Designing a minibinder against the thioesterase YigI

The target was YigI, a bacterial medium/long-chain acyl-CoA thioesterase. Its binding site lay across beta strands and neighboring loops, a largely hydrophobic surface with some polar and charged residues.

Target sequence: MTAFQVQDPDFEARVRKTFAGQPALGTLGITLAKVGPGTLELRMPYDAKFSQQNGFLHGGVVSAGLDTACGLASYTLMPATADILTVEFKINLLAPAKGQTFRFVGRVVKPGRTLVVSEGHAYASDDGREKLIATMSATMMTMLRQS

Starting binder, with 64 residues and three helices: SLADQVLNADNPESEIAVLREIQQAFRDALEALRSGEAGGGAQFSEAQYEDILANLERRIRELQ

Folding the sequences together gives this model.
């Protein structure tokens, strides 16, 4: 495992504040479970309001979880004056999003000065069995604020 | 994918090429917003697009 160096020792507080400032995550029932240098884990309970026509969690909701996990994982390594922007992601929906709870795990692959590549893994927990349901490859951009 | 291009950019010239591709996509989006062609589907304000473009140009200049 590559040890990442953070630029801001208060990165966890910044991550938690940025997470809390996104109303969509609260609406989806997504919670922040783990924060570390270049890593992030989110959790979400199943809710039928967010299902597709076969009762599985909608692929777009899985995408929102993975984008958030990849983005905030990247954000842990950015300076205090930075914002993060998702430029592009590719999601592979590998198995039905069937289960009672979901985990979205983001990890930085390449920490660049401006462009950061992160990968994400989504898991569904179904009757005590956890299964990989999706992967994401994401390109994030560091946005330096002037004020 | 863009991620593959970033992962494979192992020198300043290749990194600049990736940044210019991204820059062009955001320039096109800003042009569409200014011309009214975005149809209410723009992801960012004009000021936000200008800030994104400024950040990209700054990095390109650092690599040159």
């Amino acid at each position: 495992m590559t040890a990442f160096q953070v630029q801001d020792p208060d990165f966890e507080a910044r991550v938690r504040k940025t997470f809390a400032g996104q109303p969509a995550l609260g609406t989806l029932g997504i919670t922040l479970a783990k924060v570390g240098p270049g890593t992030l884990e989110l959790r979400m309970p199943y809710d039928a309001k967010f299902s597709q026509q076969n009762g599985f969690l909608h692929g777009g909701v899985v995408s929102a979880g993975l984008d958030t996990a990849c983005g905030l994982a990247s954000y842990t390594l950015m300076p205090a004056t930075a914002d993060i922007l998702t430029v592009e992601f590719k999601i592979n929906l590998l198995a039905p999003a069937k289960g009672q709870t979901f985990r979205f795990v983001g990890r930085v692959v390449k920490p660049g000065r401006t462009l950061v590549v992160s990968e994400g893994h989504a898991y569904a927990s179904d009757d005590g069995r956890e299964k990989l349901i999706a992967t994401m490859s994401a390109t994030m951009m560091t946005m330096l604020r002037q004020s | 994918s863009l991620a593959d291009q970033v992962l494979n950019a192992d020198n300043p010239e290749s990194e600049i090429a990736v940044l210019r591709e991204i820059q062009q996509a955001f320039r096109d989006a800003l042009e569409a917003l200014r011309s009214g062609e975005a149809g209410g589907g723009a992801q960012f304000s004009e000021a936000q697009y200008e800030d994104i473009l400024a950040n990209l140009e700054r990095r390109i200049r650092e690599l040159q």

All structures and binding outcomes here were computed, and none was measured in an experiment. Each mutant was made from the best design so far, called the parent, and compared with it. Mutations were always in the binder, and every residue numbered 85 or higher belongs to the target.

The first mutation was Asn55 to Gln, in helix 3. The asparagine lay against target Met143 and hydrogen-bonded to the Leu144 backbone. In this mutant, predicted binding was stronger, and it became the parent. Glutamine made the same contacts, so they did not explain the gain, though its extra methylene may have eased the geometry.

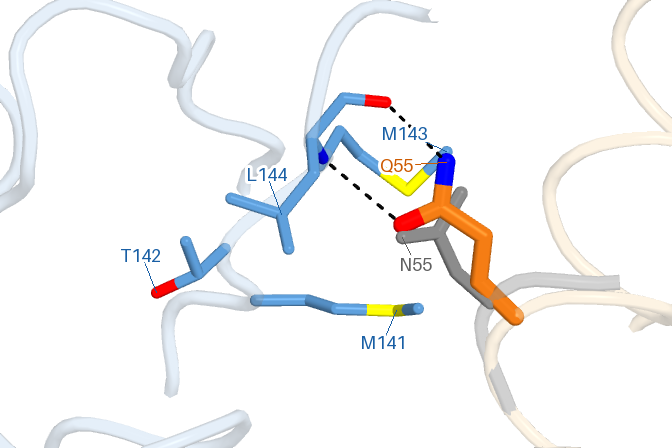
Asn55 to Gln beside target Met141, Thr142, Met143 and Leu144, with the old side chain gray, the new one orange and target residues blue. Throughout, dashed lines are the polar contacts of just the one model drawn; only those that persist from model to model count as bonds in the text.

Asp4 to Glu changed a helix 1 residue with no lasting target contact. The mutant was predicted to engage the target about as strongly as the parent, which was kept. Glutamate found no partner either, and preserved the charge.

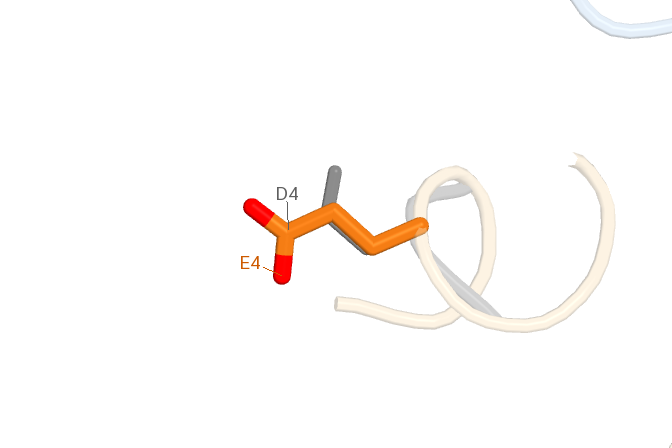
Asp4 to Glu, with no target residue near enough to draw.

Ser1 to Asn, Val6 to Lys, Ile22 to Met and Phe26 to Ile came together. Val6 rested on target Leu115 and Val117 and made a backbone hydrogen bond to Lys110, while Ile22 met Val87 and Leu115. Ser1 grazed Glu88, and Phe26 grazed Leu85 and Val87. The prediction was greatly reduced binding, and the mutant could not be placed reliably on the target. Lysine on a hydrophobic patch near Lys110 was a plausible cause, but was not tested alone.

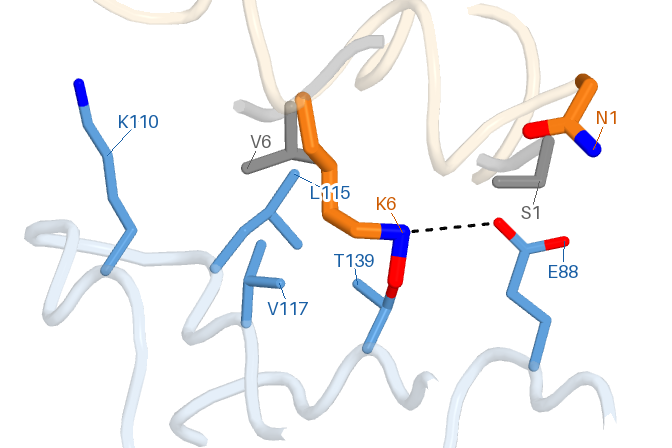
Val6 to Lys and Ser1 to Asn, with target Glu88, Lys110, Leu115, Val117 and Thr139.

Ile52 to Gln replaced a helix 3 side chain nestled among target Leu85, Met141 and Met143. This mutant was modelled to bind far less tightly than the parent. No dependable bound arrangement emerged, probably because burying an amide there would cost hydrogen bonds to water without replacing them.

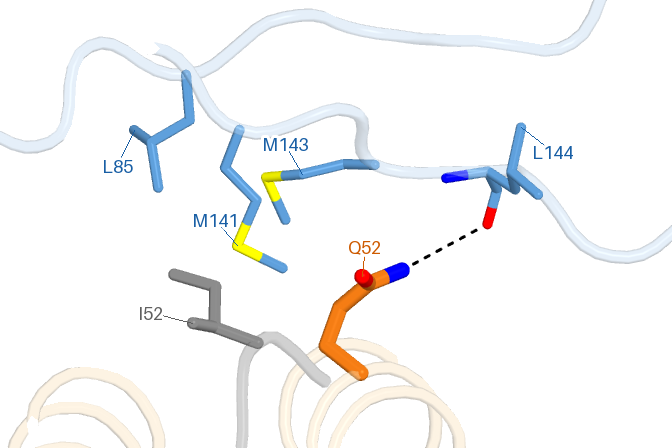
Ile52 to Gln, with target Leu85, Met141, Met143 and Leu144.

Gln55 to Asp revisited the residue touching target Met143 and the Leu144 backbone. Here, computed binding was far weaker than in the parent. Aspartate kept the Met143 contact but lost the hydrogen bond. Elsewhere, binder Leu7 left Val109 and binder Arg59 gained a hydrogen bond to Thr114. Asparagine and glutamine side chains can donate a hydrogen bond to a backbone carbonyl, whereas aspartate cannot, which likely explained the difference.

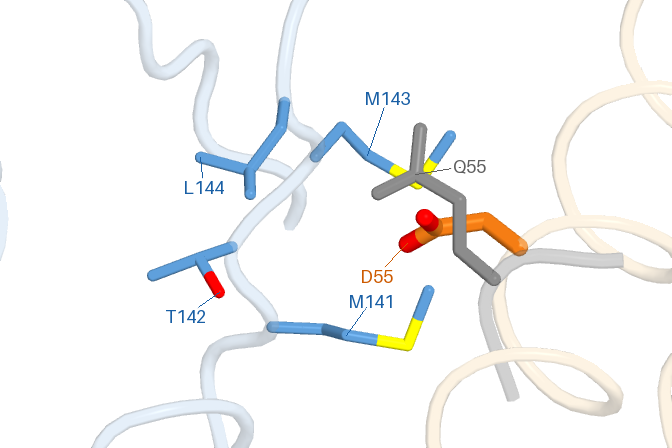
Gln55 to Asp, with target Met141 through Leu144.

Ile22 to Gln altered the helix 2 contact with target Val87 and Leu115. The mutant was predicted to engage the target less strongly than the parent. Glutamine only brushed Val87, suggesting that a polar group suited this greasy patch poorly.

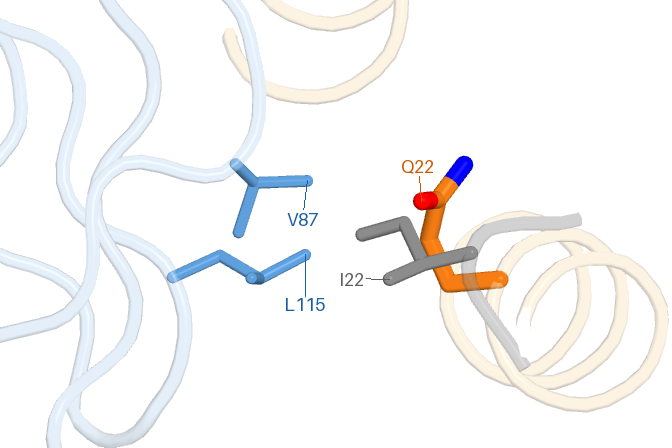
Ile22 to Gln, with target Val87 and Leu115.

Ala3 to Leu enlarged a helix 1 residue that touched target Val117 and made a backbone hydrogen bond to Thr139. The predicted effect was reduced binding. Leucine kept Val117 and reached Ser137 and Ala138, but the hydrogen bond disappeared. Binder Leu2 also lost its Val87 and Thr139 contacts and its backbone bond to Glu88. The added bulk probably displaced the start of the helix.

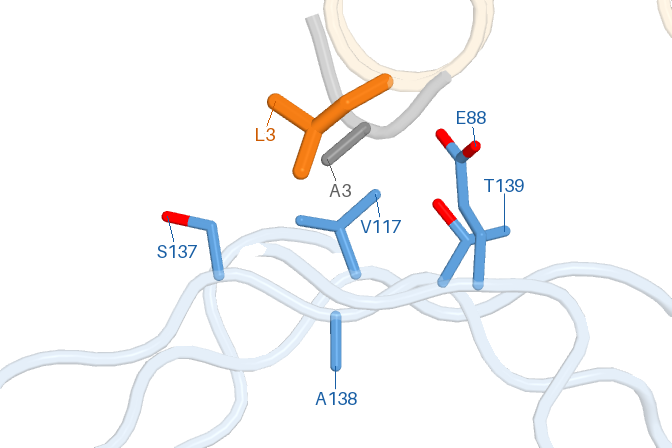
Ala3 to Leu, with target Glu88, Val117, Ser137, Ala138 and Thr139.

Ala25 to Arg changed a helix 2 position with no stable partner on the target. This mutant was modelled to bind more tightly than the parent, and replaced it. Arginine formed a salt bridge with target Glu88, its long, positive side chain apparently spanning a gap that alanine could not.

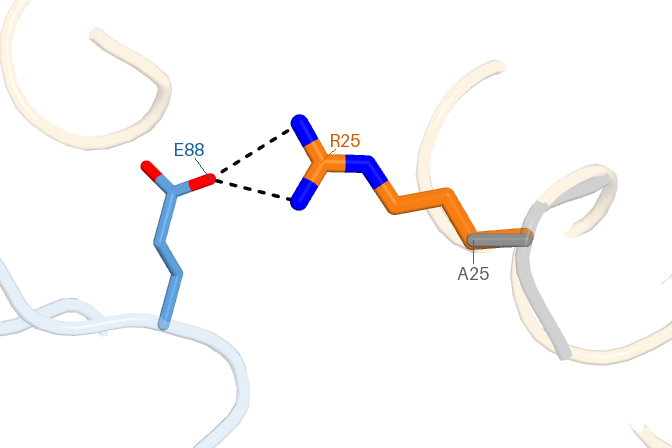
Ala25 to Arg, with target Glu88.

The next mutant combined Ser1 to Ala, Leu7 to Met, Phe44 to Ser and Glu62 to Arg. Ser1 grazed target Glu88, Leu7 lay against Val109, Lys110 and Val117, loop residue Phe44 touched Leu85, and Glu62 formed a salt bridge with Arg113. Predicted binding was weaker than in the parent. Ala1 and Met7 kept the old contacts, but Ser44 lost Leu85, and Arg62 put a positive charge beside Arg113. Lost packing or repulsion could have contributed, though neither was isolated.

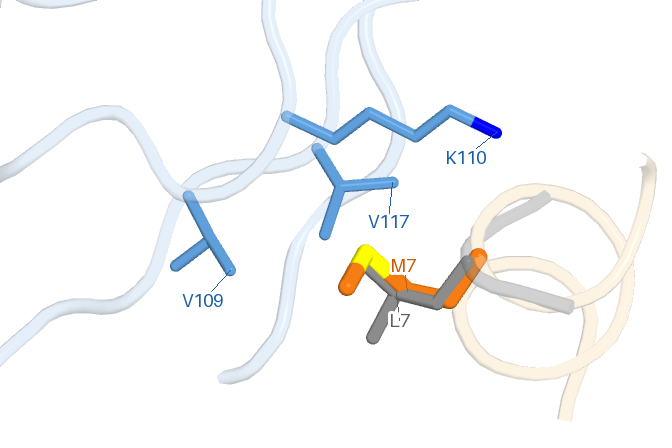
Leu7 to Met, with target Val109, Lys110 and Val117.

Ser1 to Thr, Leu2 to Met, Leu19 to Val and Ile22 to Leu were also combined. Ser1 skimmed target Glu88, Leu2 met Val87, Glu88 and Thr139, Leu19 met Leu115, and Ile22 met Val87 and Leu115. The mutant was expected to engage the target less strongly than the parent. Thr1 reached Lys90 and Leu22 kept its partners, but Met2 lost Val87 and Val19 scarcely reached Leu115. Thinner hydrophobic packing was a likely cause, with no single mutation to blame for certain.

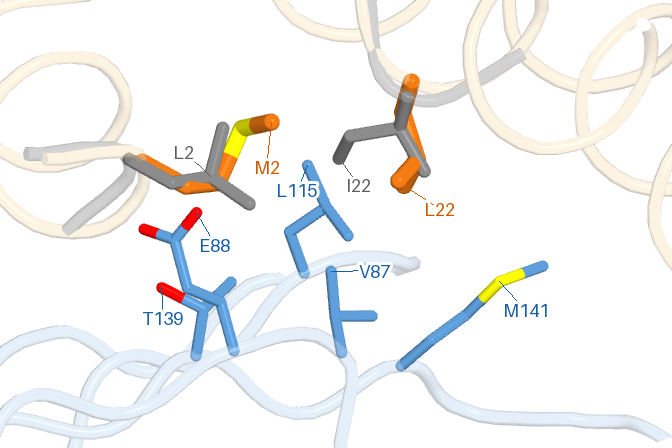
Leu2 to Met and Ile22 to Leu, with target Val87, Glu88, Leu115, Thr139 and Met141.

Leu7 to Asp changed the helix 1 residue covering target Val109, Lys110 and Val117. The prediction was reduced binding. Aspartate made only glancing contact with them and no salt bridge to Lys110, so the position seemed to need nonpolar bulk more than an opposite charge.

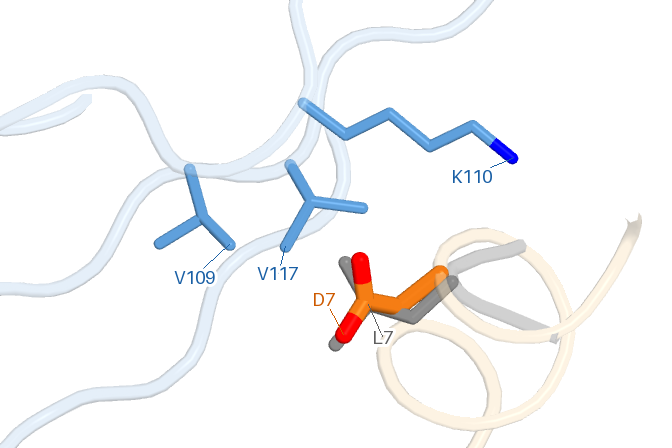
Leu7 to Asp, with target Val109, Lys110 and Val117.

Gln5 to Lys, Asn8 to Lys, Ile22 to Val and Gln43 to Arg came next. Of the old residues, only Ile22 consistently touched the target, at Val87 and Leu115. This mutant was modelled to bind more tightly, and all four mutations passed into the new parent. Arg43, in a loop, hydrogen-bonded to the target Thr86 backbone. Val22 kept only Val87, binder Leu19 gained Thr114, and neither lysine found a steady partner. The new hydrogen bond may have helped, but the credit belonged to the set.

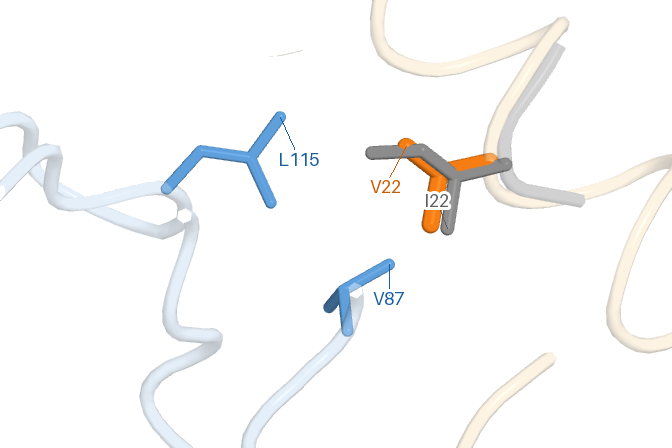
Ile22 to Val, with target Val87 and Leu115.

Phe26 to Tyr added a hydroxyl to a helix 2 ring that now rested on target Val87. Computed binding was about as strong as in the parent, which was retained. Tyrosine only skimmed Leu85, Thr86 and Val87, suggesting that close packing here mattered little.

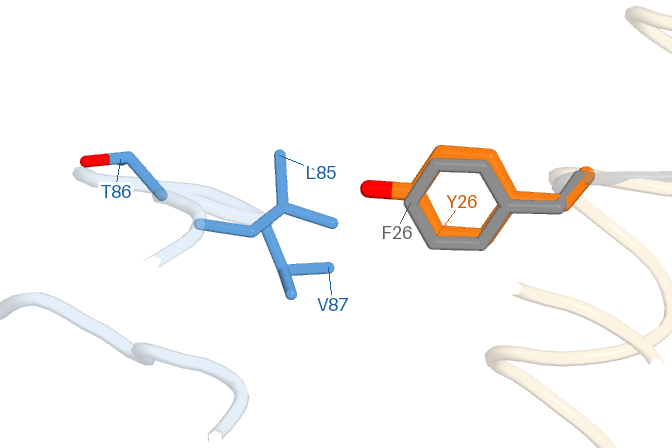
Phe26 to Tyr, with target Leu85, Thr86 and Val87.

Ala3 to Glu was combined with Leu56 to Ala, Arg59 to Ile and Glu62 to Tyr. Ala3 contacted target Val117 and Thr139, Leu56 touched Met141, Arg59 lay against Thr114 and the like-charged Arg113, and Glu62 paired with Arg113. The mutant was predicted to engage the target far less strongly than the parent. Glu3 exchanged the Thr139 hydrogen bond for one to Ser137, and the new helix 3 residues made only faint contacts, although binder Val18 gained Leu115. Binder Leu2 lost the same contacts as with Ala3 to Leu, again suggesting crowding, perhaps compounded by poorer helix 3 packing.

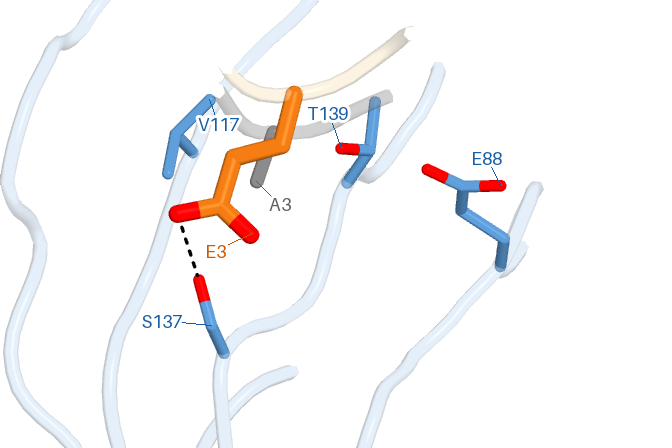
Ala3 to Glu, with target Glu88, Val117, Ser137 and Thr139.

Leu2 to Asn changed the helix 1 residue lying across target Val87, Glu88 and Thr139. The predicted effect was reduced binding. Asparagine kept Glu88, including the backbone hydrogen bond, and Thr139, but lost Val87, as methionine had. Leucine's branched, nonpolar tip probably fitted that valine best.

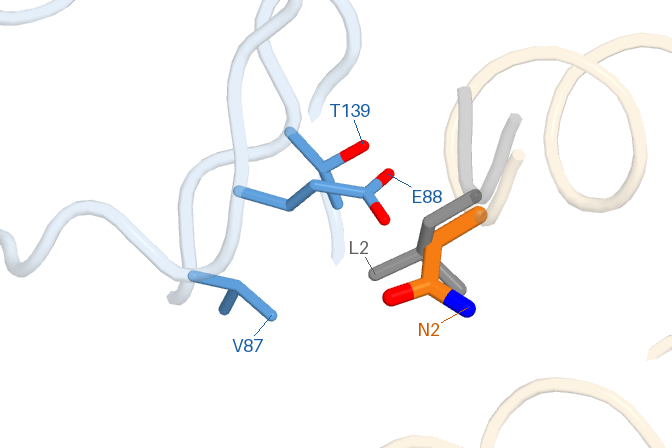
Leu2 to Asn, with target Val87, Glu88 and Thr139.

Leu56 to Ile reshaped the side chain against target Met141. This mutant was modelled to bind about as tightly as the parent, so leucine stayed. Isoleucine kept the contact, and similar hydrophobic bulk apparently sufficed.

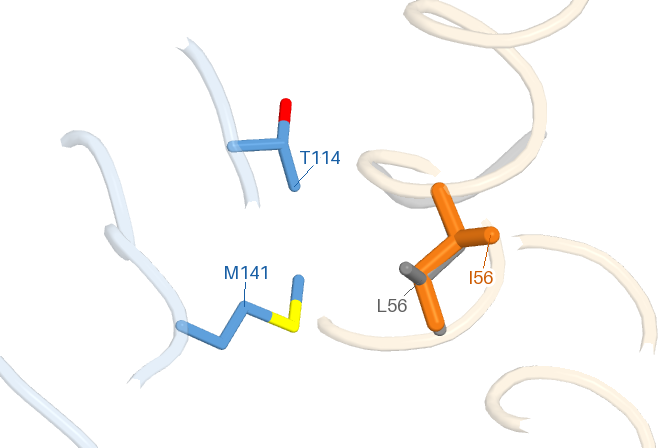
Leu56 to Ile, with target Thr114 and Met141.

Glu62 to Gln changed the salt-bridge partner of target Arg113. Predicted binding was about as strong as in the parent, which again stayed. Glutamine hardly reached Arg113, implying that the bridge contributed little, perhaps because water competed for both charges.

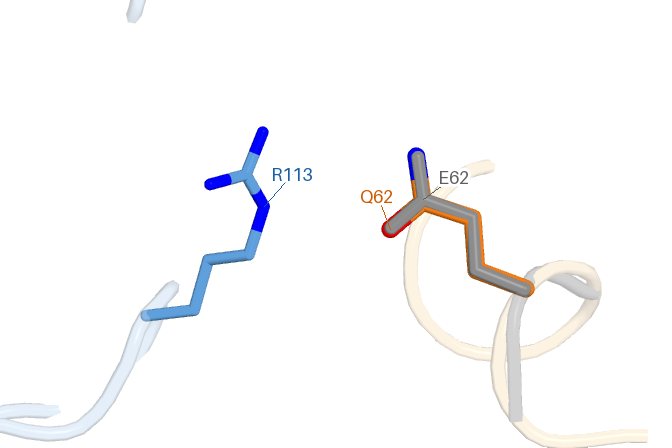
Glu62 to Gln, with target Arg113.

The best design carried Gln5 to Lys, Asn8 to Lys, Ile22 to Val, Ala25 to Arg, Gln43 to Arg and Asn55 to Gln. Its predicted binding was far better than that of the starting binder, and its interface was modelled with confidence.

Final sequence: SLADKVLKADNPESEIAVLREVQQRFRDALEALRSGEAGGGARFSEAQYEDILAQLERRIRELQ

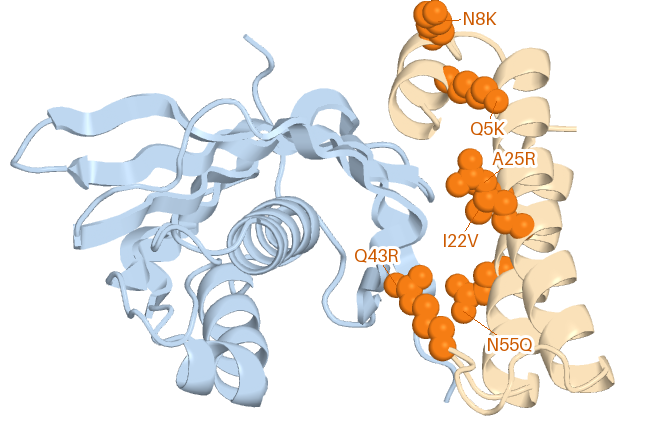
The final complex, with the target pale blue, the binder pale orange and side chains that differ from the start as orange spheres.

Against this target, the predictions favored hydrophobic coverage of the strands: binder Leu2 on Val87, Leu7 on Val109 and Val117, a nonpolar residue such as valine or isoleucine at position 22, and especially Ile52 among Leu85, Met141 and Met143. Binder Val6, Leu19 and Leu56 extended that coverage, though evidence for their importance came from combined mutations. Around it, the predictions favored a small residue at position 3, glutamine at 55 for the Leu144 backbone, arginine at 25 for Glu88, and possibly arginine at 43 for the Thr86 backbone. Positions 4, 26, 56 and 62 tolerated conservative changes. The things to avoid were polar or charged groups at the main hydrophobic contacts, bulk at position 3 and aspartate at position 55.